Target, the flagellar protein FliT from Janthinobacterium (possibly a single domain of it): MNSNDVLSMYENIAGLTNQMVVAARSEDWESLDALEHQCASAASATQVGTVPALSGSSRMRKLELIKQILANDRAICNITEPWMAQLSRAMPAPRAHR

Starting binder, a 64-residue minibinder: MSEPERIARELVRELRAKSSDPEEALRNFLSSDKGVDRLERQGADPIQIGWLVRRELRRIRAAQ

The two are predicted to dock like this:
């Protein structure tokens, strides 16, 4: 995997997390779950080989993309944690259903 | 256990030991040049590690 492939992967994940923020704000939990799986799948692709070190402007862009992804993740959690906490109080333990 | 999962579990323990808000500590770690450099030296991808650590931190909070 070369430096352009690494940057493209981070750009893809950043785009997916942007869509996740939109889904969370719209309370579209099915879309949010699907996007989370797409993010996990995209992140797993980096394990095909050694992750190359980036330098110069490519490294600066990588750091900017990581910062954006983390900001999106924070926004999603701020939306979902209150509703998850509320659900946990109403249902103290998950149960298997048939 | 995979190598990324092992690295993530070690980082979870470290962040929880050093901070009352380990999710904020994780964000600061991954936003820093030092944090990214440390993970890259271990052959780990910062985004994958961040995902694994965050999922584990949420799992720990839900279990308490």
């Amino acid at each position: 995997m070369n430096s352009n492939d690494v940057l493209s992967m981070y750009e893809n994940i950043a785009g997916l997390t942007n869509q996740m923020v939109v889904a969370a704000r719209s309370e579209d939990w099915e879309s949010l779950d699907a996007l989370e799986h797409q993010c996990a799948s995209a992140a797993s692709a980096t394990q095909v080989g050694t992750v190359p070190a980036l330098s110069g402007s490519s490294r600066m862009r990588k750091l900017e993309l990581i910062k954006q992804i983390l900001a999106n993740d924070r926004a999603i959690c701020n939306i979902t944690e209150p509703w998850m906490a509320q659900l946990s109080r109403a249902m103290p333990a998950p149960r298997a259903h048939r | 256990m995979s190598e990324p999962e092992r690295i993530a579990r070690e980082l979870v323990r470290e962040l929880r030991a050093k901070s009352s808000d380990p999710e904020e500590a994780l964000r600061n770690f991954l936003s820093s040049d030092k944090g990214v450099d440390r993970l890259e030296r271990q052959g780990a991808d910062p985004i994958q590690i961040g995902w694994l650590v965050r999922r584990e931190l949420r799992r720990i909070r839900a279990a308490q």

The site on FliT is mostly helical. It offers nonpolar and aromatic surface at Tyr10, Leu63, Ile66 and Leu70, a stretch of small or polar residues from Ala40 to Gln47, and charges at Arg59, Lys62, Asp73 and Arg74. Every structure and binding effect described here is computed, and none is measured. All changes are in the binder, and each mutant is compared with the baseline, the best design up to that point.

The first mutant changes leucine 30 to lysine and aspartate 33 to proline. Leu30, in helix 2, packs against target Leu70, and Asp33, in helix 3, forms a salt bridge with target Arg59. The pair is disfavored by the calculation, and no reliable complex emerges. A charge beside a leucine, the loss of an acid or a stiffened backbone could each be responsible.

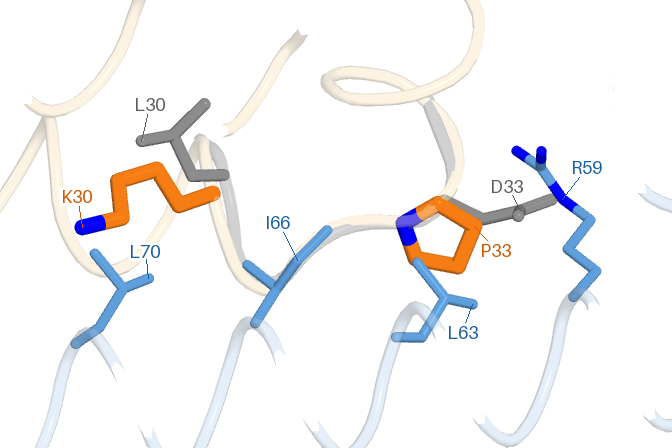
Leucine 30 to lysine and aspartate 33 to proline, overlaid on the baseline pose near target Arg59 and Leu70, with old side chains gray, new ones orange and target residues blue. Only one of the repeated predictions is pictured each time, with dashes for its possible hydrogen bonds; only those that persist from model to model count as bonds in the text.

Next comes glutamine 48 to tryptophan in helix 4, where the glutamine rests against target Gln47. This is predicted to strengthen binding and enters the baseline. Trp48 lies across target Ala43, Ser44 and Gln47, so its broad ring probably covers a surface that small side chains leave open.

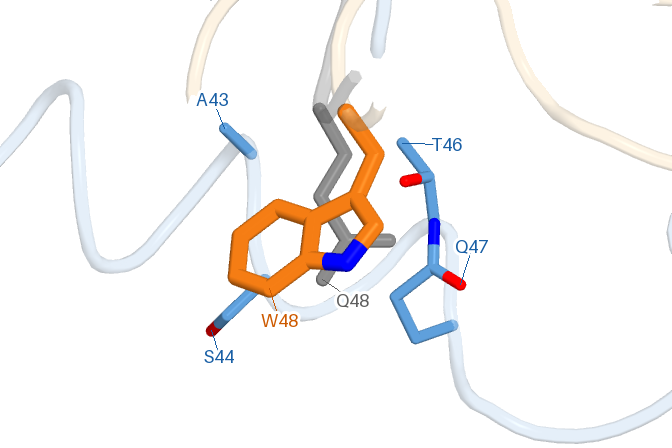
Glutamine 48 to tryptophan, with target Ala43, Ser44 and Gln47.

Also in helix 4, a mutant combines tryptophan 51 to tyrosine with arginine 54 to lysine. Trp51 has no steady target contact in this baseline, while Arg54 packs on target Asp73 and pairs with its charge. The mutant ranks far higher, and both changes are kept. Tyr51 settles on target Ala40, and Lys54 retains the salt bridge. In helix 2, binder Glu24 and Arg27 gain bridges to target Arg74 and Asp73, respectively. The smaller side chains may let both helices seat better, though their separate shares are unknown.

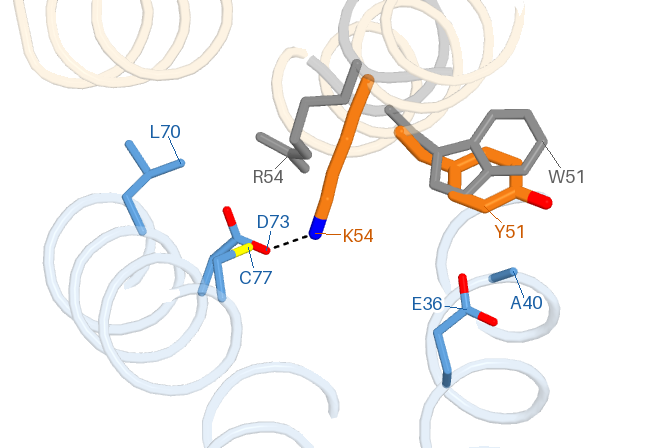
Tryptophan 51 to tyrosine and arginine 54 to lysine, with target Ala40 and Asp73.

Serine 31 to alanine is then paired with isoleucine 47 to alanine. Ser31, in helix 2, grazes target Lys67 and Leu70; Ile47, in helix 4, packs against target Tyr10, Ile66 and Ile69. Together they are predicted to improve binding and are carried forward. Ala31 remains marginal. Ala47 gives up the isoleucine contacts but packs on target Tyr10 and hydrogen-bonds to it through the backbone, and binder Arg27 now reaches target Leu70. A closer approach may explain the gain, although neither change is tested alone.

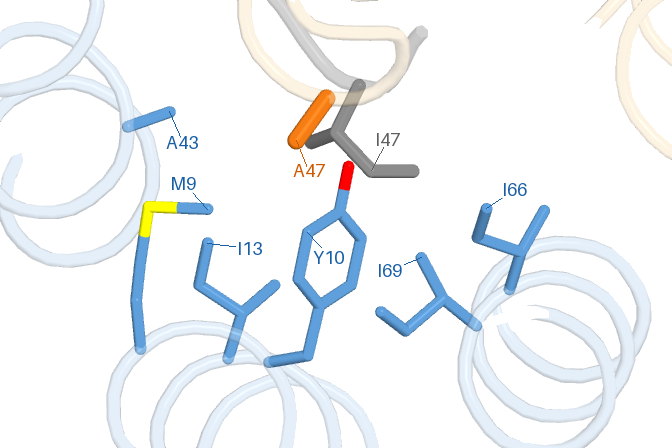
Isoleucine 47 to alanine, with target Tyr10, Ile66 and Ile69.

Glutamate 40 to lysine alters a helix 3 residue that forms salt bridges with target Arg59 and Lys62. The calculation strongly disfavors it and finds no dependable binding mode. Attraction to this basic patch has presumably become repulsion.

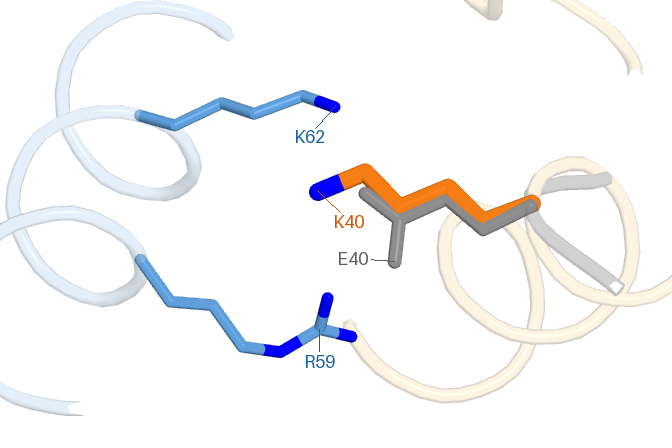
Glutamate 40 to lysine, overlaid on the baseline pose beside target Arg59 and Lys62.

Another mutant carries aspartate 33 to leucine and alanine 63 to valine. Asp33 by now only brushes target Leu63, and Ala63, at the end of helix 4, has no lasting target contact. Predicted binding is essentially unchanged, and the baseline stands. Leu33 packs on target Leu63 while Val63 stays out of the interface, suggesting that extra nonpolar contact at this edge adds little.

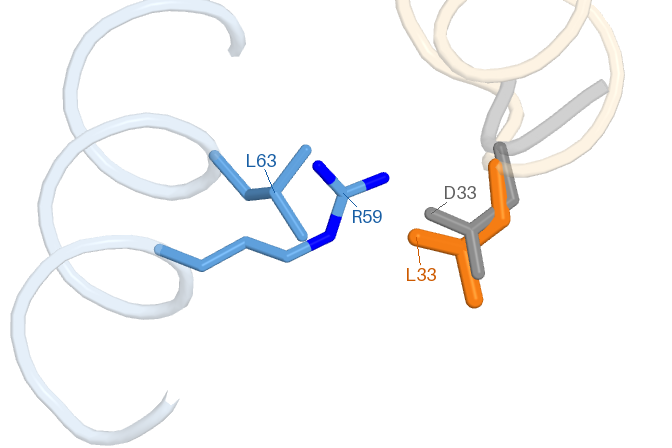
Aspartate 33 to leucine, with target Arg59 and Leu63.

Lysine 54 to arginine returns the starting residue to a position bridged to target Asp73. This mutant ranks far lower, with no trustworthy pose. Charge is conserved, so the bulkier guanidinium group may fit poorly in the interface as it now stands, although the starting design accommodates it.

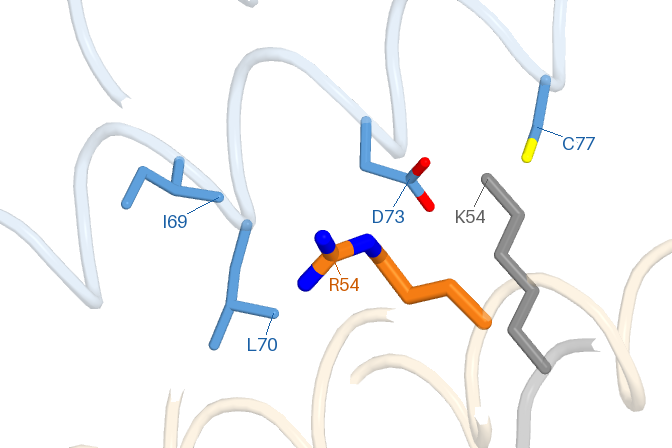
Lysine 54 to arginine, with target Leu70, Asp73 and Cys77.

Arginine 27 to glycine is tested with aspartate 37 to tyrosine. Arg27 packs on target Leu70 and Arg74, despite the latter's like charge, and bridges to target Asp73; Asp37, in helix 3, bridges to target Arg59. Binding is predicted to weaken sharply. Gly27 and Tyr37 only skim target Leu70 and Arg59, respectively, and binder Glu24 loses its bridge to target Arg74. The missing charge pairs are a likely cause, and glycine may also loosen helix 2.

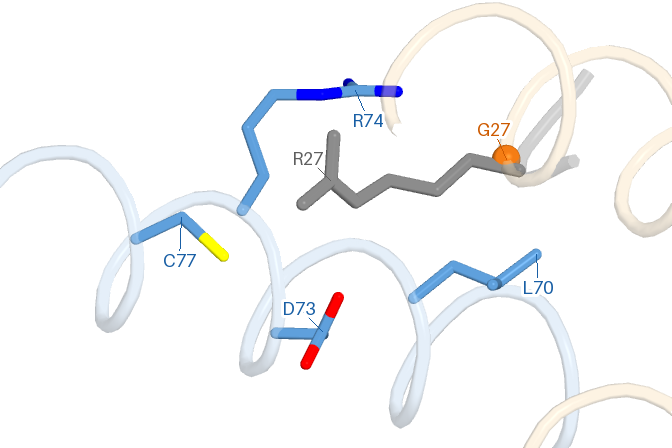
Arginine 27 to glycine, with target Leu70, Asp73 and Arg74.

The next mutant changes alanine 47 to aspartate and tryptophan 48 to phenylalanine, residues that lie on target Tyr10 and the Ala43 to Gln47 stretch, respectively. It is heavily disfavored by the calculation, and its placement is uncertain. Aspartate may be costly to bury against the tyrosine, or the smaller ring may cover too little.

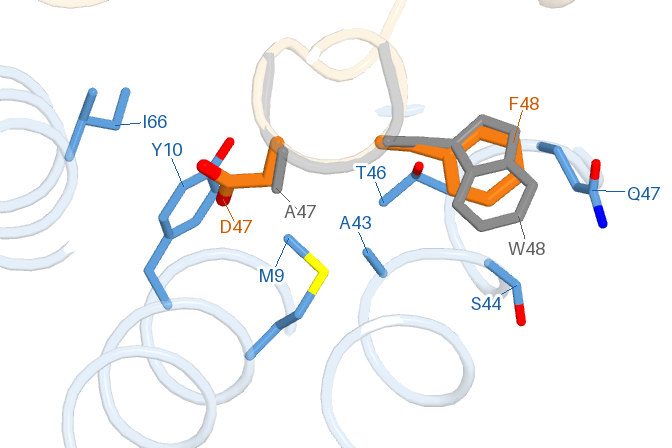
Alanine 47 to aspartate and tryptophan 48 to phenylalanine, overlaid on the baseline pose near target Tyr10, Ala43 and Gln47.

Proline 4 to glutamine, in helix 1, accompanies lysine 54 to arginine. Pro4 lightly touches target Gln47, and Lys54 pairs with target Asp73. The combination ranks much lower and yields no convincing complex. Arg54 alone has a similar effect, so little can be inferred about position 4.

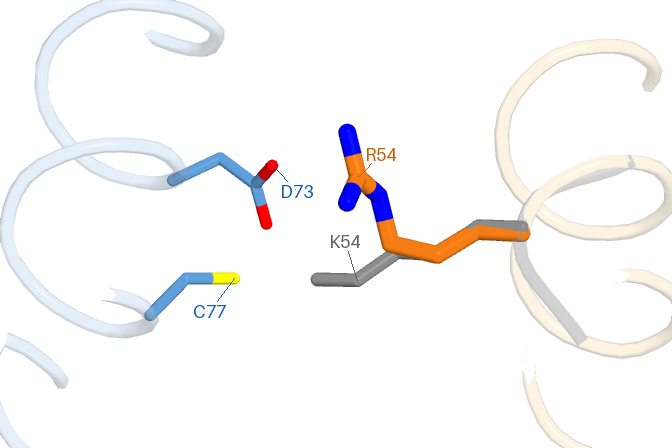
Lysine 54 to arginine, overlaid on the baseline pose beside target Asp73 and Cys77.

Arginine 27 to tyrosine and tryptophan 48 to histidine replace the binder's contacts with target Leu70, Asp73 and Arg74 and with target Ala43, Ser44 and Gln47. They are predicted to impair binding severely. Tyr27 still packs on target Leu70 but offers Asp73 a hydrogen bond in place of a salt bridge. His48 packs and hydrogen-bonds only with target Gln47. The new polar contacts apparently fail to replace the lost charge and coverage.

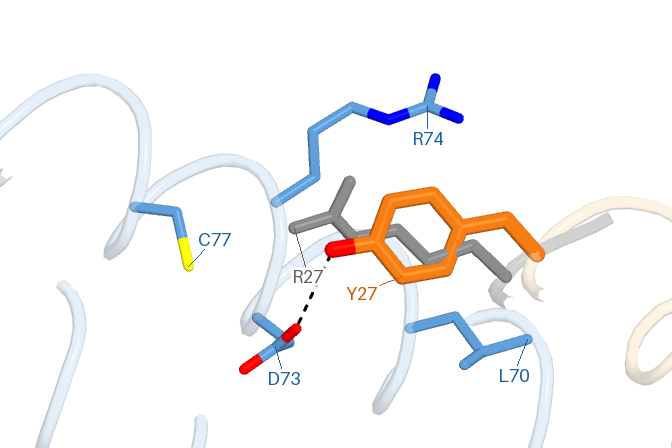
Arginine 27 to tyrosine, with target Leu70, Asp73 and Arg74.

A further mutant makes alanine 31 to glutamate and alanine 47 to valine. Ala31 sits at the fringe of target Lys67 and Leu70, and Ala47 lies against target Tyr10. It ranks lower. Glu31 packs on target Leu70 and gains a bridge to Arg74, but Val47 lacks the backbone hydrogen bond to target Tyr10, and binder Asp45 stops packing on that ring. The branched valine may hold the tyrosine away, though Glu31 could also contribute.

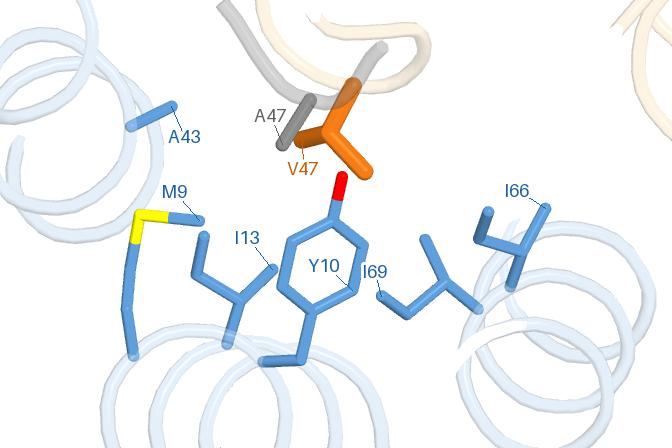
Alanine 47 to valine, with target Tyr10, Ile13 and Ile66.

Aspartate 33 to methionine is combined with aspartate 45 to leucine. Asp33 has only glancing contact with target Leu63, whereas Asp45, in the loop before helix 4, hydrogen-bonds to target Tyr10 and packs on Tyr10 and Thr46. The calculation strongly disfavors this mutant and cannot place it with confidence. Since position 33 tolerates leucine, the loss of a small polar residue at 45 is the likelier cause.

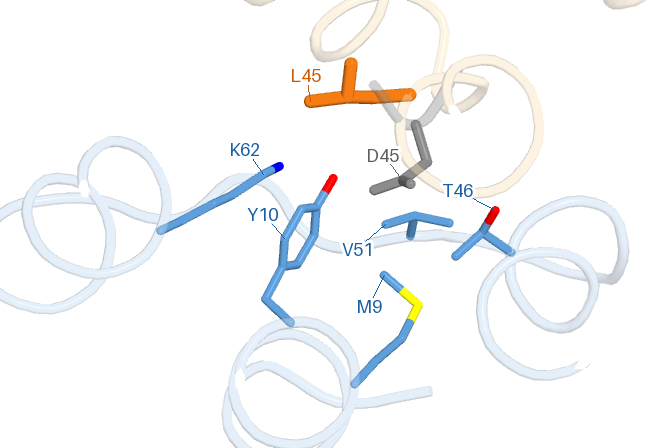
Aspartate 45 to leucine, overlaid on the baseline pose near target Tyr10 and Thr46.

Aspartate 45 to serine alters the same contact with target Tyr10 and Thr46, this time alone. It ranks about level with the baseline and is not adopted. Ser45 hydrogen-bonds to target Thr46 and, through the backbone, to Gln47, packing on both. Binder Pro4 and Gly43 also engage target Gln47, and binder Ala47 meets target Ala43. One polar network seems to substitute for another, so the charge appears dispensable.

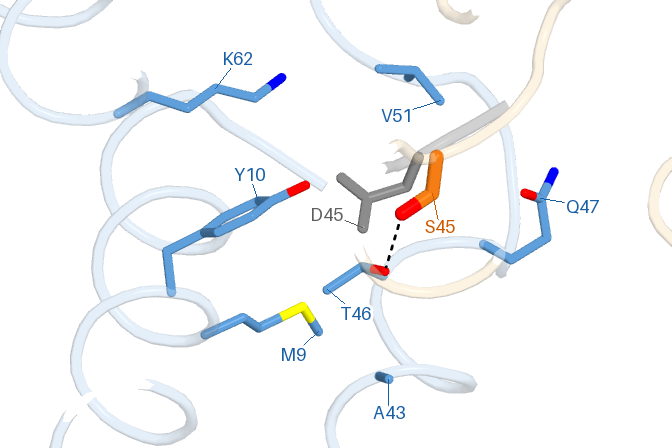
Aspartate 45 to serine, with target Tyr10, Thr46 and Gln47.

Tryptophan 48 to arginine exchanges the ring lying on target Ala43, Ser44 and Gln47. A large weakening of binding is predicted, with no well-defined pose. A flexible, charged chain is probably a poor cover for this uncharged patch.

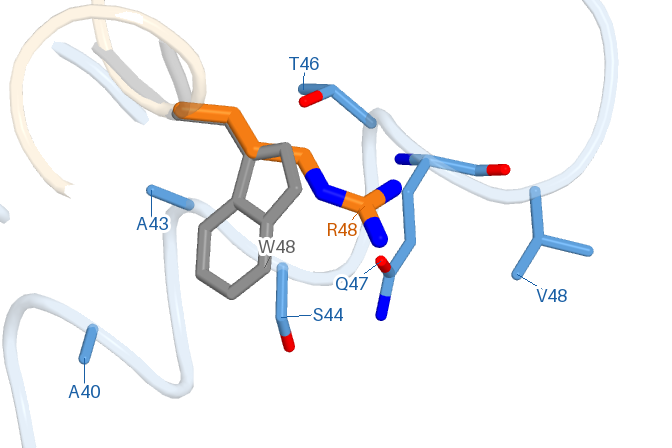
Tryptophan 48 to arginine, overlaid on the baseline pose near target Ala43, Ser44 and Gln47.

Arginine 27 to lysine concerns the helix 2 contact with target Leu70, Asp73 and Arg74. The mutant ranks far lower. Yet Lys27 keeps the packing and the salt bridge, and binder Asn28, Asp45 and Arg58 gain contacts with target Arg74, Val51 and Glu36, respectively. The contacts do not explain this result.

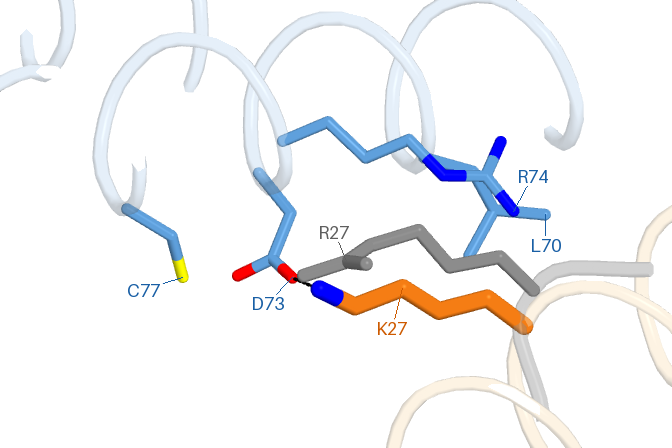
Arginine 27 to lysine, with target Leu70, Asp73 and Arg74.

Valine 36 to leucine is joined with lysine 54 to glutamate. Val36, in helix 3, packs on target Leu63, and Lys54 bridges to target Asp73. Predicted binding is greatly impaired, and the pose is unreliable. An acid facing the aspartate could account for this, leaving the effect of Leu36 unknown.

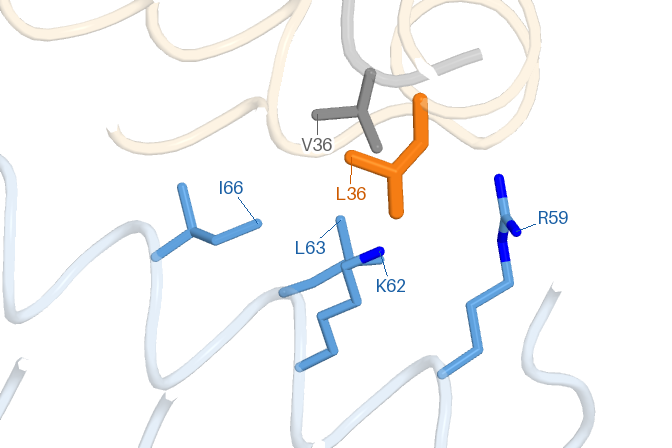
Valine 36 to leucine, with target Lys62, Leu63 and Ile66.

Valine 36 to alanine with lysine 54 to arginine alters those same contacts with target Leu63 and Asp73. This too is strongly disfavored by the calculation, without a credible complex. Alanine may pack less well, but Arg54 is enough to explain the outcome.

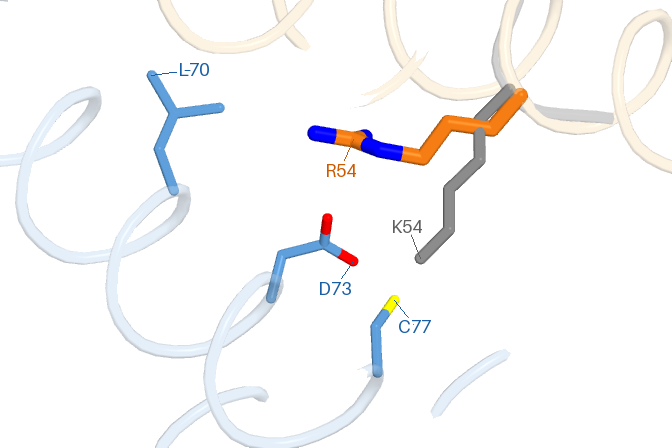
Lysine 54 to arginine, overlaid on the baseline pose near target Leu70, Asp73 and Cys77.

The best design overall carries serine 31 to alanine, isoleucine 47 to alanine, glutamine 48 to tryptophan, tryptophan 51 to tyrosine and arginine 54 to lysine. It ranks far higher than the start, and its interface is predicted with confidence.

Final binder: MSEPERIARELVRELRAKSSDPEEALRNFLASDKGVDRLERQGADPAWIGYLVKRELRRIRAAQ

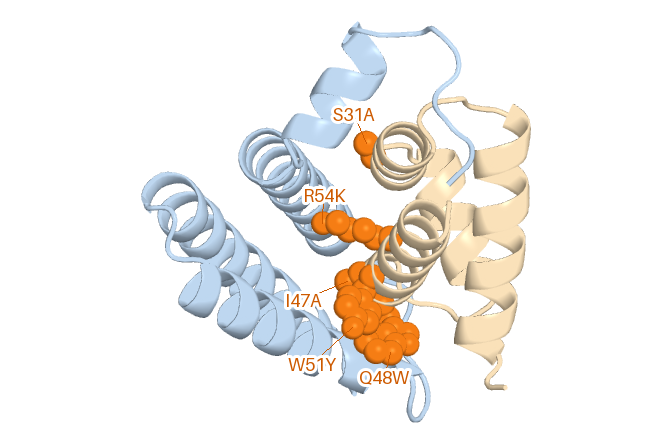
The final complex, with the target pale blue, the binder pale orange and side chains that differ from the start as orange spheres.

For this target, the predictions favor a binder that matches the charges of the site. Binder Glu40, alongside Asp37, meets the target's basic Arg59 and Lys62 patch, and binder Glu24 meets target Arg74. Target Asp73 is best served by arginine at binder position 27 and lysine at 54. Near target Tyr10, the calculation favors a small polar residue at 45 and, from paired changes only, alanine at 47. Tryptophan at 48 covers target Ala43, Ser44 and Gln47, with binder Tyr51 on target Ala40. Binder Leu30, Val36 and Pro46 supply nonpolar packing on target Leu70, Leu63 and Ile66, respectively, although their individual importance is not isolated. The predictions argue against a positive charge at 40 or 48, against exchanging arginine and lysine at 27 or 54 and, less certainly, against a larger side chain at 47 or a greasy one at 45.